A nanobody against a pyrin domain-containing protein from Salvator merianae

Target sequence: MKAPATWLRLCVSMAPLEEKELEKFTRRLRDLPVQQGSERIPGAQLQRATAGETSGLLLCYYGEDYAVQVAEGTLRAAGCALQADWLRQTNSGLQKLGQ

Starting nanobody: QVQLVESGGGLVQAGGSLRLSCAASGFDFSDAVLHWYRQAPGKEREWVAAIILGDGITHYADSVKGRFTISRDNAKNTVYLQMNSLKPEDTAVYYCNVEIFPSPTRFANYWGQGTQVTVSA

Structure prediction before any mutation:
Amino acid sequence: MKAPATWLRLCVSMAPLEEKELEKFTRRLRDLPVQQGSERIPGAQLQRATAGETSGLLLCYYGEDYAVQVAEGTLRAAGCALQADWLRQTNSGLQKLGQ
Amino acid sequence: QVQLVESGGGLVQAGGSLRLSCAASGFDFSDAVLHWYRQAPGKEREWVAAIILGDGITHYADSVKGRFTISRDNAKNTVYLQMNSLKPEDTAVYYCNVEIFPSPTRFANYWGQGTQVTVSA
Repeated sequence: MKAPATWLRLCVSMAPLEEKELEKFTRRLRDLPVQQGSERIPGAQLQRATAGETSGLLLCYYGEDYAVQVAEGTLRAAGCALQADWLRQTNSGLQKLGQ
Repeated sequence: QVQLVESGGGLVQAGGSLRLSCAASGFDFSDAVLHWYRQAPGKEREWVAAIILGDGITHYADSVKGRFTISRDNAKNTVYLQMNSLKPEDTAVYYCNVEIFPSPTRFANYWGQGTQVTVSA
């Protein structure tokens, strides 16, 4: 089966993050408040996860729609606003790449 | 098995061009993203460009946008990085890297061996 479009876009949007930025992203993701009744992504699975692995965990735990919202918000909180904007634009179709 | 073999590196003068190749096999292209990374001596590995292999959508780092073009030839199972207007700061070992959408338990992530690009002033 073909990979979900959401996974492909999440993976590409996070690819520019250096190891330090991805570590900051995953740390903030680990510490994100969990909705009542939902499971938290295990920190051990996020540790040293690649962009593709992190994207898969987001989809597995949050589903396609919420995974994108969580990823965008977490990117902004980690200081990766350009990547957050690209993810938002690519997923929504509002505007292709800016700069 | 997944195989990634880079080629096309070499020595070139500033302002020149090179085309790198990544021969990529052993997986379904529709399930994967292929990246080019580079690593200069003493520096961290830097992302350069990516292509969603199934549909050809591409993204570039700001430092190479307008100078580098990533493309694919599915008949040859090969991805290319055309590098134009090369600068000394483009000197690095260039790697292709594939991330494949996984089975339920794990993602797969594969690296080529790298090819050296040297740009002289």

The site is largely helical, with the target's Trp7, Leu8, Cys11 and Val12 forming a hydrophobic patch under the nanobody's CDR loops. Numbering runs sequentially along each chain, not by an antibody scheme. All structures and effects here are computed predictions, not measurements. Each candidate changes the working design, the best nanobody so far, which stays as it is unless a replacement is stated.

In p.Ala50Leu/p.Ile100Tyr, the outgoing Ala50 grazes target Val12 and Ile100 grazes target Trp7. Is this candidate predicted to bind more tightly than the starting design? No, far less tightly, and it has no reliable placement on the target. Both side chains grow, so crowding is a plausible cause.

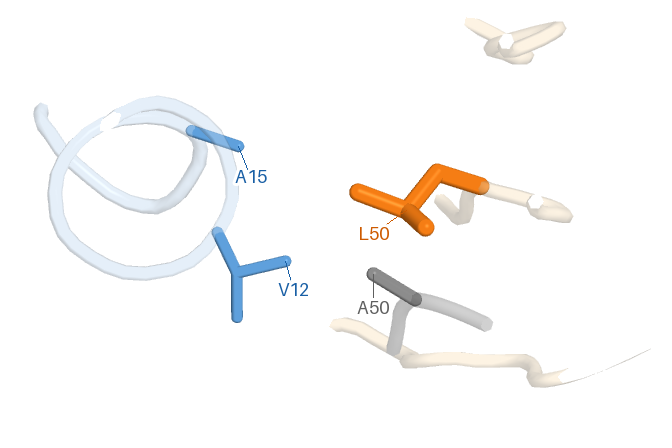
The change p.Ala50Leu near target Val12 and Ala15, with the old side chain gray, the new one orange and target residues blue. Each close-up shows one of several predicted models, with close polar atoms joined by dashes; a bond that most other predictions lack is treated as absent in the text.

Before p.Glu99Ser/p.Phe107Trp, Glu99 lies against target Cys11 and hydrogen-bonds to target Thr50 and the Gly52 backbone, while Phe107 covers target Trp7, Gly52, Glu53 and Gly56. Is the pair tolerated without loss of predicted affinity? Yes, with affinity about unchanged. Ser99 only brushes target Trp7 and Cys11, and Trp107 keeps target Glu53 and Gly56. The glutamate's hydrogen bonds seem dispensable.

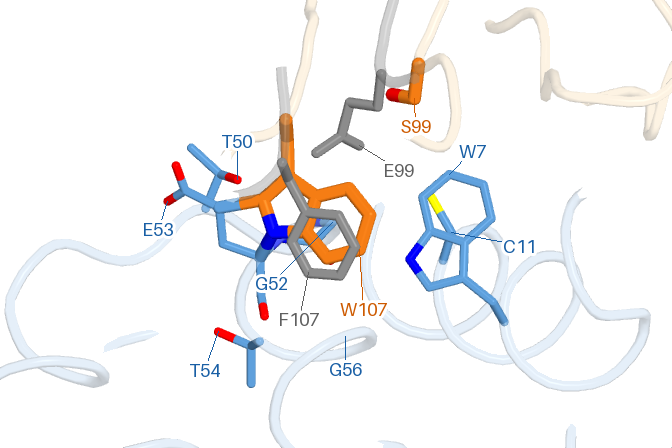
The changes p.Glu99Ser/p.Phe107Trp with target Trp7, Cys11, Thr50 and Gly52.

The candidate p.Glu99Asp/p.Phe101Arg shortens that glutamate and removes a ring resting on target Ala3, Pro4 and Trp7. True or false: predicted binding weakens. False; it barely shifts. The nanobody repositions, with Asp99 against target Trp7 and Cys11, and Arg101 against Trp7. Arginine can lie along an aromatic face, which may partly replace the ring.

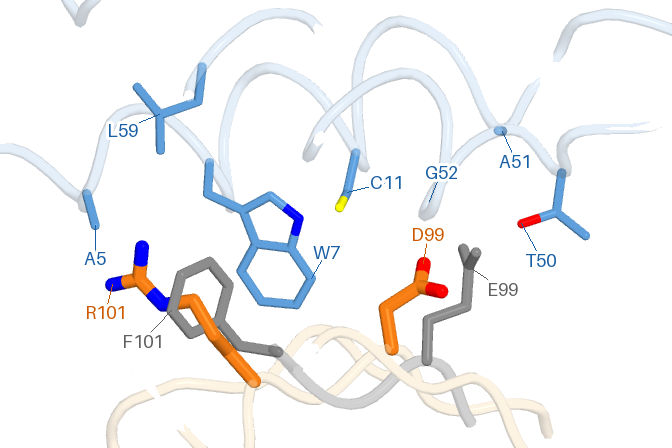
The changes p.Glu99Asp/p.Phe101Arg with target Trp7, Cys11 and Gly52.

Briefly, what does p.Glu99His/p.Phe101Arg, giving up the same original contacts, do to predicted binding? It impairs it severely, leaving no dependable binding position. Only residue 99 differs from the previous candidate, so alongside Arg101, histidine fares much worse than aspartate, perhaps through its bulk or lack of negative charge.

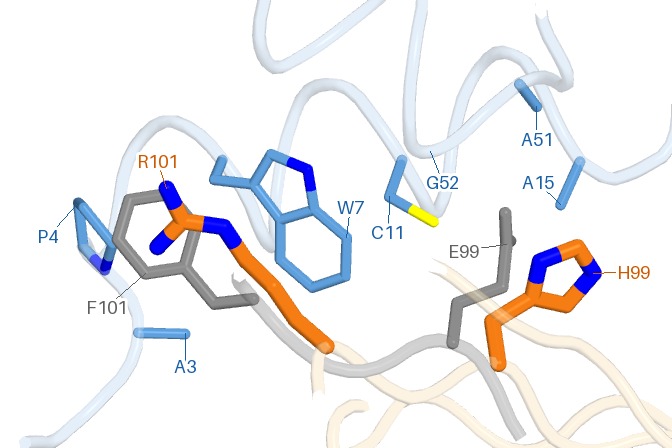
The changes p.Glu99His/p.Phe101Arg with target Pro4, Trp7 and Cys11.

With p.Asp31Gly/p.Ile52Pro, the nanobody gives up Asp31, hydrogen-bonded to the backbone of target Ala3, and Ile52, set against target Leu8 and Val12. Is tighter binding predicted? No, much weaker, with placement uncertain. Glycine loosens a backbone and proline constrains it, so either could disturb its loop.

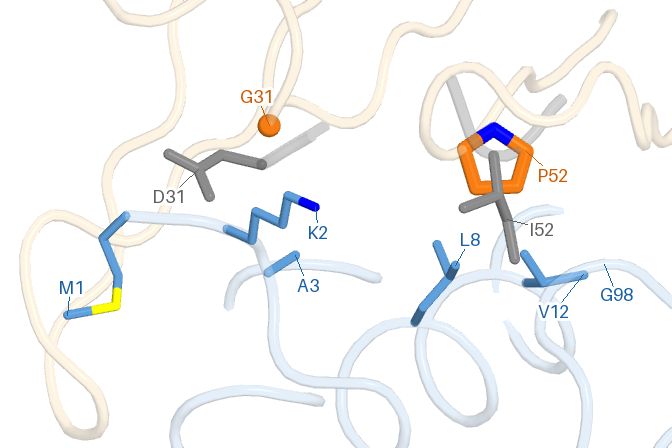
The changes p.Asp31Gly/p.Ile52Pro with target Ala3, Leu8 and Val12.

In p.Val33Ala/p.Thr58Val, the old Val33 presses on target Cys11 and Val12, and Thr58 skims target Leu97. Is predicted affinity preserved? Yes, it even improves, and this becomes the working design. Ala33 only grazes target Leu8 and Val12, and Val58 makes no lasting contact. Elsewhere, Asp31 gains target Lys2, His35 meets target Val12, and Tyr37 hydrogen-bonds to the backbone of target Ala15. A smaller residue 33 may let its neighbors approach, though the changes are not tested separately.

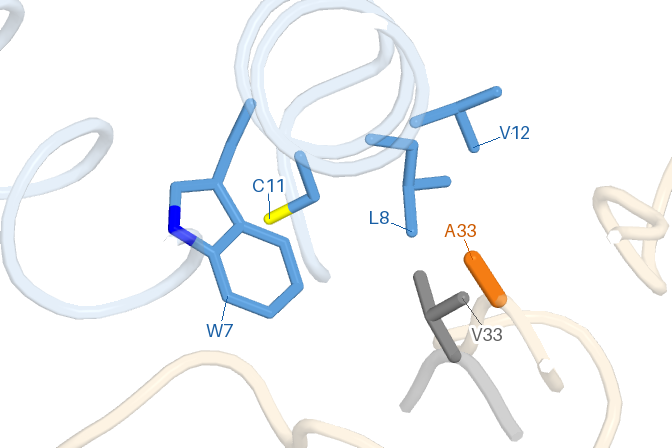
The change p.Val33Ala with target Leu8, Cys11 and Val12.

Now p.Val58Thr/p.Glu99His/p.Phe101Arg replaces the contact-free Val58, a Glu99 bonded to the backbone of target Gly52, and a Phe101 covering target Met1, Ala3, Pro4 and Trp7. True or false: the predicted hold weakens. True. Thr58 stays clear, His99 meets target Trp7 and Cys11, and Arg101 keeps only Trp7. Asp31 also loses its contact with target Lys2 and its bond to Ala3, suggesting a looser grip on the target's N-terminus.

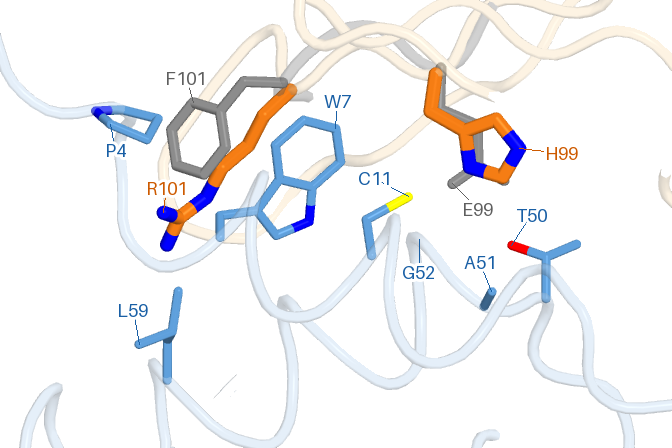
The changes p.Glu99His/p.Phe101Arg with target Pro4, Trp7 and Cys11.

Briefly, how does p.Glu99Ser/p.Phe101Leu, replacing those same Glu99 and Phe101 contacts, affect predicted binding? Hardly at all. Ser99 brushes target Trp7 and Cys11, and Leu101 retains target Ala3 and Trp7. The nanobody shifts: Ile57 and the Val58 backbone engage target Trp86 as Trp47 leaves it, Asp31 loses its hydrogen bond, and Glu44 escapes the like charge of target Glu19. Gains and losses may cancel.

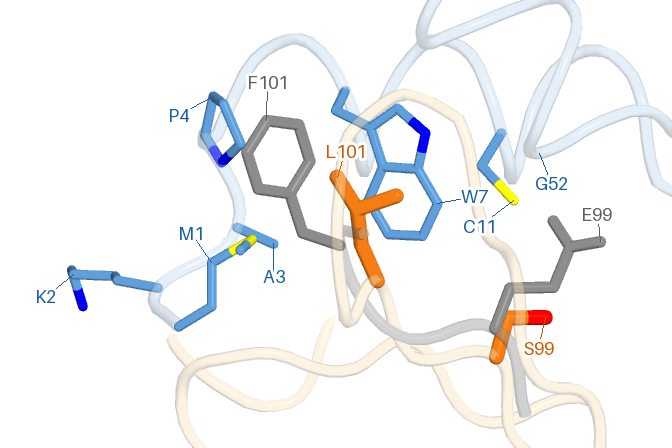
The changes p.Glu99Ser/p.Phe101Leu with target Ala3, Trp7 and Cys11.

The pair p.Ile52Met/p.Phe101Tyr alters Ile52, lying on target Leu8, Arg9 and Val12, and the ring over the target's N-terminus. Is it predicted to bind more tightly than the working design? No, far less tightly, and no trustworthy complex emerges. A longer, flexible chain or an added hydroxyl could spoil a close fit, but which matters is unresolved.

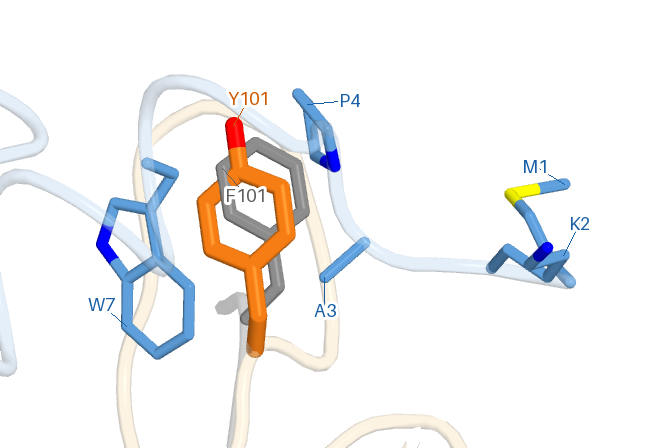
The change p.Phe101Tyr with target Ala3, Pro4 and Trp7.

Before p.Asp31Asn/p.Ala33Val/p.Ile57Thr, Asp31 touches target Lys2 and bonds to the Ala3 backbone, Ala33 grazes target Leu8 and Val12, and Ile57 grazes target Thr90. Are these changes tolerated? No, predicted affinity falls. Asn31 adds a backbone bond to target Met1, Val33 presses on target Leu8, Cys11 and Val12, and Thr57 makes no stable contact. However, His35 loses target Val12 and Trp47 loses target Trp86, consistent with valine propping the surfaces apart.

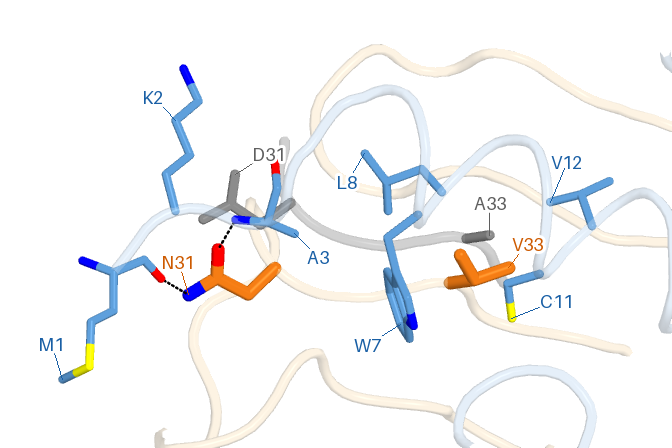
The changes p.Asp31Asn/p.Ala33Val with target Met1, Ala3, Cys11 and Val12.

In p.Ala32Arg/p.His59Leu/p.Glu99Val, the old Ala32 skims target Leu8, His59 rests on target Val12 and Trp86, and Glu99 bonds to target Gly52. True or false: modelled binding weakens. True, drastically, and the placement is unreliable. A bulky new charge and the loss of polar groups are all possible causes.

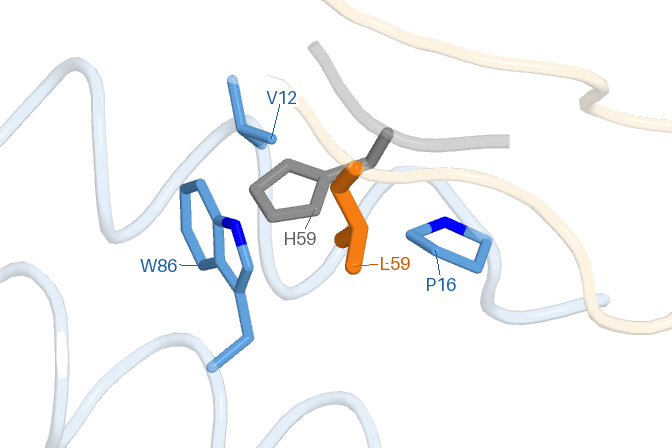
The change p.His59Leu with target Val12, Pro16 and Trp86.

The candidate p.Pro104Arg/p.Phe107Val replaces residues that currently have no lasting target contact. Briefly, what is the predicted effect on binding? It improves, and both changes enter the working design. Neither new residue holds the target, but Ile57 settles on target Trp86 and the Val58 backbone hydrogen-bonds to it. Glu44 moves away from target Glu19, while the Asp31 and Tyr37 hydrogen bonds disappear. The benefit seems indirect, perhaps through a reshaped CDR3.

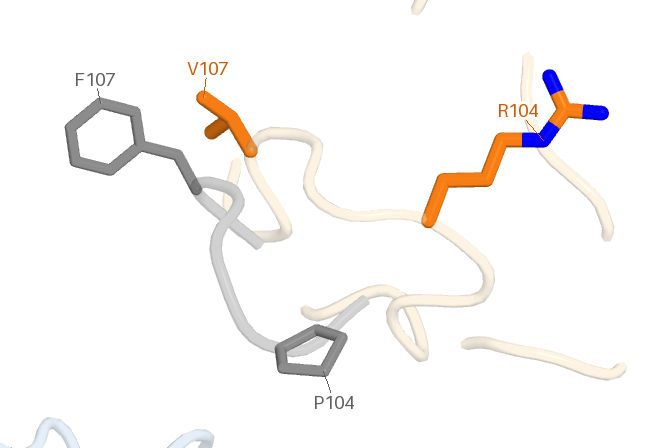
The changes p.Pro104Arg/p.Phe107Val, with no target residue near enough to draw.

Before p.Ser30Arg/p.Glu99Asp/p.Val107Phe, Ser30 grazes target Leu8, Glu99 now only brushes target Leu8 and Cys11, and Val107 is free. Is tighter binding expected? Yes, and all three changes are carried forward. Arg30 still just grazes target Leu8 and Phe107 has no stable contact, but Asp99 nestles against target Trp7 and Cys11. The shorter acid may fit better, although it cannot be credited alone.

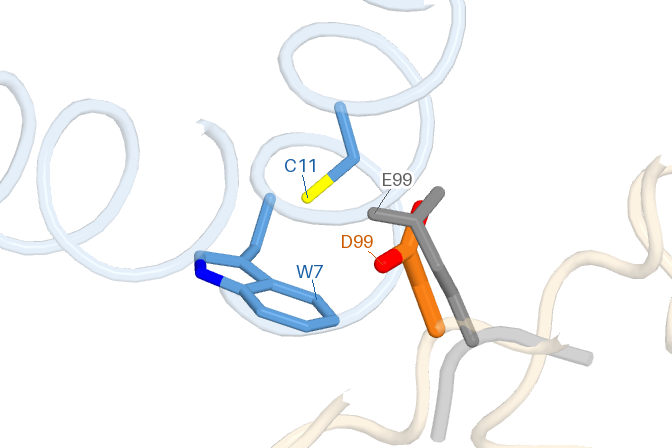
The change p.Glu99Asp with target Trp7 and Cys11.

In p.Asp31Asn/p.Pro102Tyr, the outgoing Asp31 skims target Leu8 and Pro102 lies on target Trp7. Does predicted affinity survive? Yes, it rises, making this the working design. Asn31 meets target Pro4, while Tyr102 makes no lasting contact. Phe101 gains target Ala3, Phe107 reaches target Trp7, and Arg104 forms a salt bridge with target Glu64. Removing proline may free CDR3 to arrange these contacts.

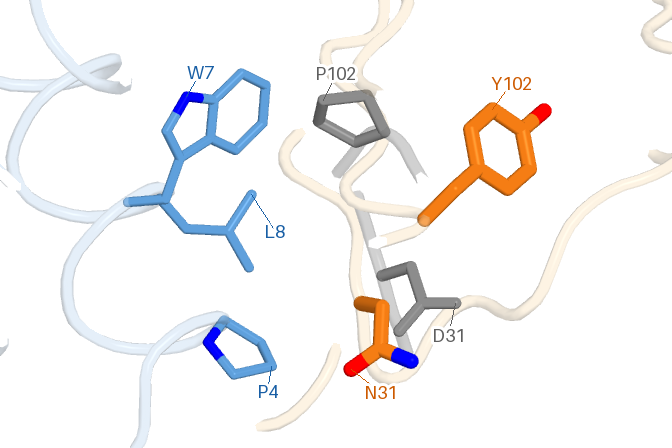
The changes p.Asp31Asn/p.Pro102Tyr with target Pro4, Trp7 and Leu8.

The pair p.Arg104Lys/p.Phe107Leu replaces an arginine that touches target Ala3 and pairs with Glu64, and a ring on target Trp7 and Gly56. True or false: predicted binding weakens. True, by a large margin. Lys104 loses its hold and Leu107 keeps only target Trp7, although Tyr37 regains its bond to target Ala15. Positive charge alone seems insufficient here; arginine's reach and broad tip may matter, as may the ring.

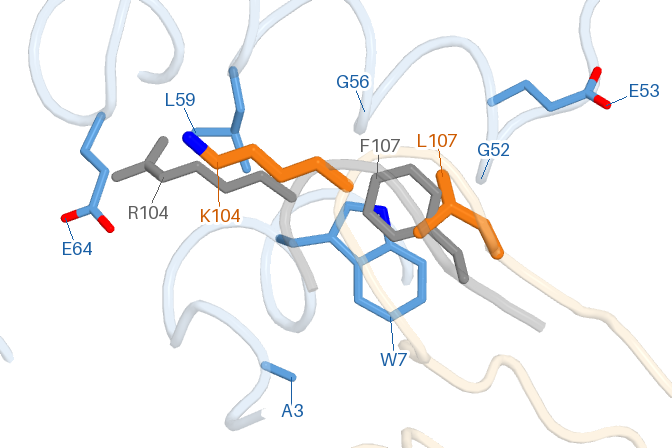
The changes p.Arg104Lys/p.Phe107Leu with target Ala3, Trp7, Gly56 and Glu64.

Before p.Ile57Ser/p.Asp99Gln/p.Arg104Thr, Ile57 covers target Trp86 and Thr90, Asp99 adjoins target Trp7 and Cys11, and Arg104 pairs with target Glu64. Briefly, what happens to predicted binding? It suffers greatly, with no credible placement. Removing a hydrophobic contact and a salt bridge while lengthening residue 99 probably costs too much at once.

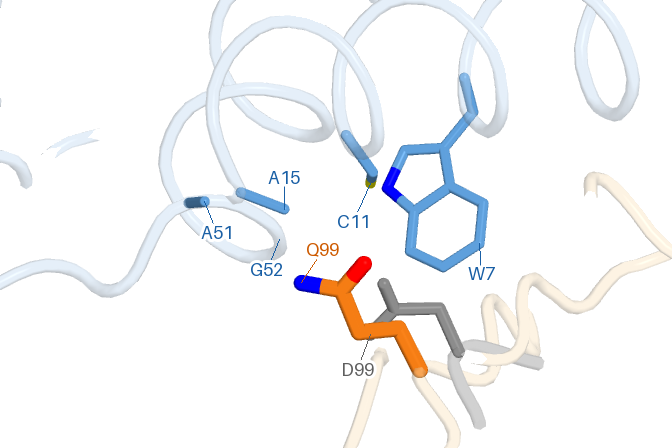
The change p.Asp99Gln with target Trp7, Cys11 and Gly52.

In p.His59Phe/p.Phe101Leu/p.Phe107Tyr, the old His59 touches target Val12 and Trp86 and hydrogen-bonds to Gln83. Phe101 covers target Ala3, Pro4 and Trp7, and Phe107 covers target Trp7 and Gly56. Is tighter binding predicted? No, far weaker. Phe59 adds target Thr90 but cannot make the hydrogen bond, Leu101 loses target Ala3, and Tyr107 trades target Gly56 for Gly52 and Glu53. Trp47 displaces Ile57 and Val58 as a partner of target Trp86, and the Arg104 salt bridge breaks. The new contacts apparently fail to repay those lost.

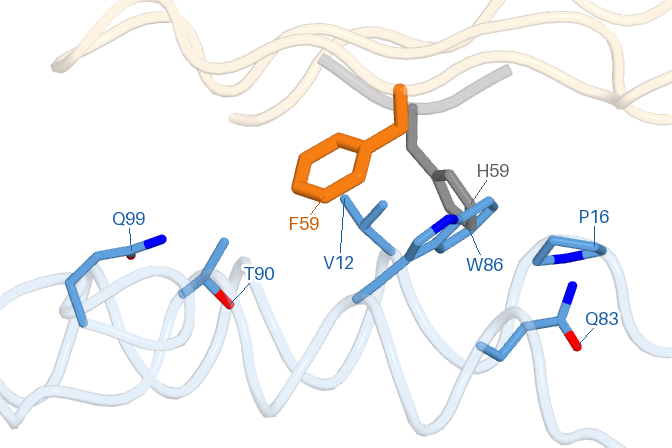
The change p.His59Phe with target Val12, Gln83, Trp86 and Thr90.

The candidate p.Phe101Leu/p.Ala108Arg replaces that same Phe101 and an alanine grazing target Trp7. Is it tolerated without loss of predicted affinity? No, affinity drops. Leu101 keeps target Pro4 and Trp7, Arg108 finds no lasting partner, Asp99 loses target Cys11, and the Arg104 salt bridge again breaks. Leucine was tolerated earlier, before that bridge existed, so the ring may help support the present CDR3 arrangement, though Arg108 could also be responsible.

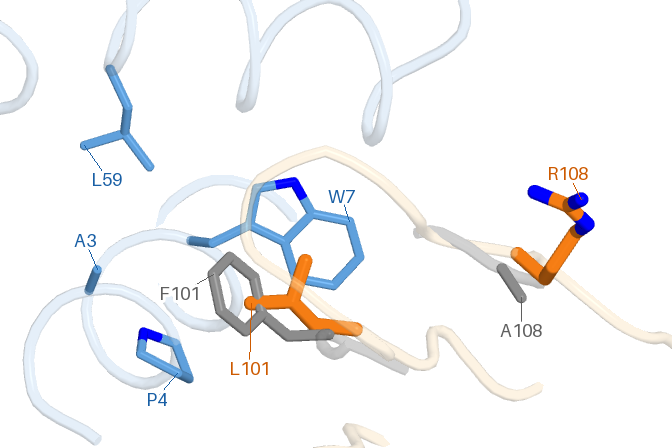
The changes p.Phe101Leu/p.Ala108Arg with target Ala3, Pro4 and Trp7.

The best design overall carries p.Ser30Arg/p.Asp31Asn/p.Val33Ala/p.Thr58Val/p.Glu99Asp/p.Pro102Tyr/p.Pro104Arg. It is predicted to bind far better than the starting nanobody, with a confidently modelled interface.

Its sequence: QVQLVESGGGLVQAGGSLRLSCAASGFDFRNAALHWYRQAPGKEREWVAAIILGDGIVHYADSVKGRFTISRDNAKNTVYLQMNSLKPEDTAVYYCNVDIFYSRTRFANYWGQGTQVTVSA

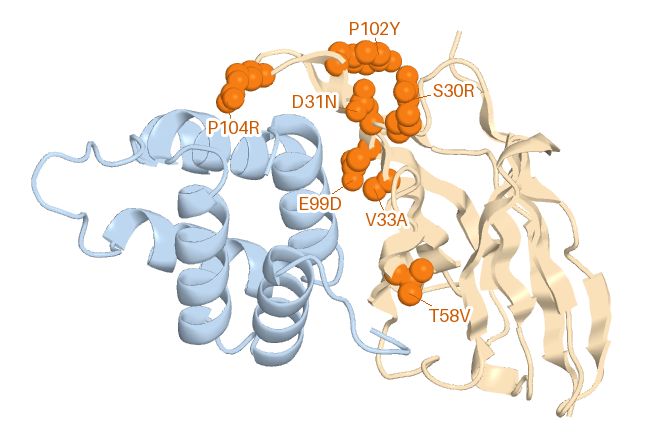
The final complex, with the target pale blue, the nanobody pale orange and side chains that differ from the start as orange spheres.

The predictions favor close coverage of the target's hydrophobic helix face. Nanobody Phe101, Phe107 and a short Asp99 surround target Trp7, while His35, Ala50 and Ile52 cover target Val12, with a small residue 33 apparently leaving them room. Nanobody Asn31 and Trp47 flank this patch at target Pro4 and at Ala15 and Pro16. Target Trp86 favors a hydrophobic residue 57, a backbone bond from residue 58, and His59, which also bonds to target Gln83. Salt bridges join nanobody Arg104 to target Glu64 and nanobody Asp55 to target Arg9.

The predictions disfavor candidates that enlarge nanobody residues 33 or 50, replace Ile52 or His59, put histidine, valine or glutamine at 99, or disturb Arg104 and the CDR3 phenylalanines once the salt bridge has formed. Since every candidate combines changes, these preferences are inferences and not effects established for single residues.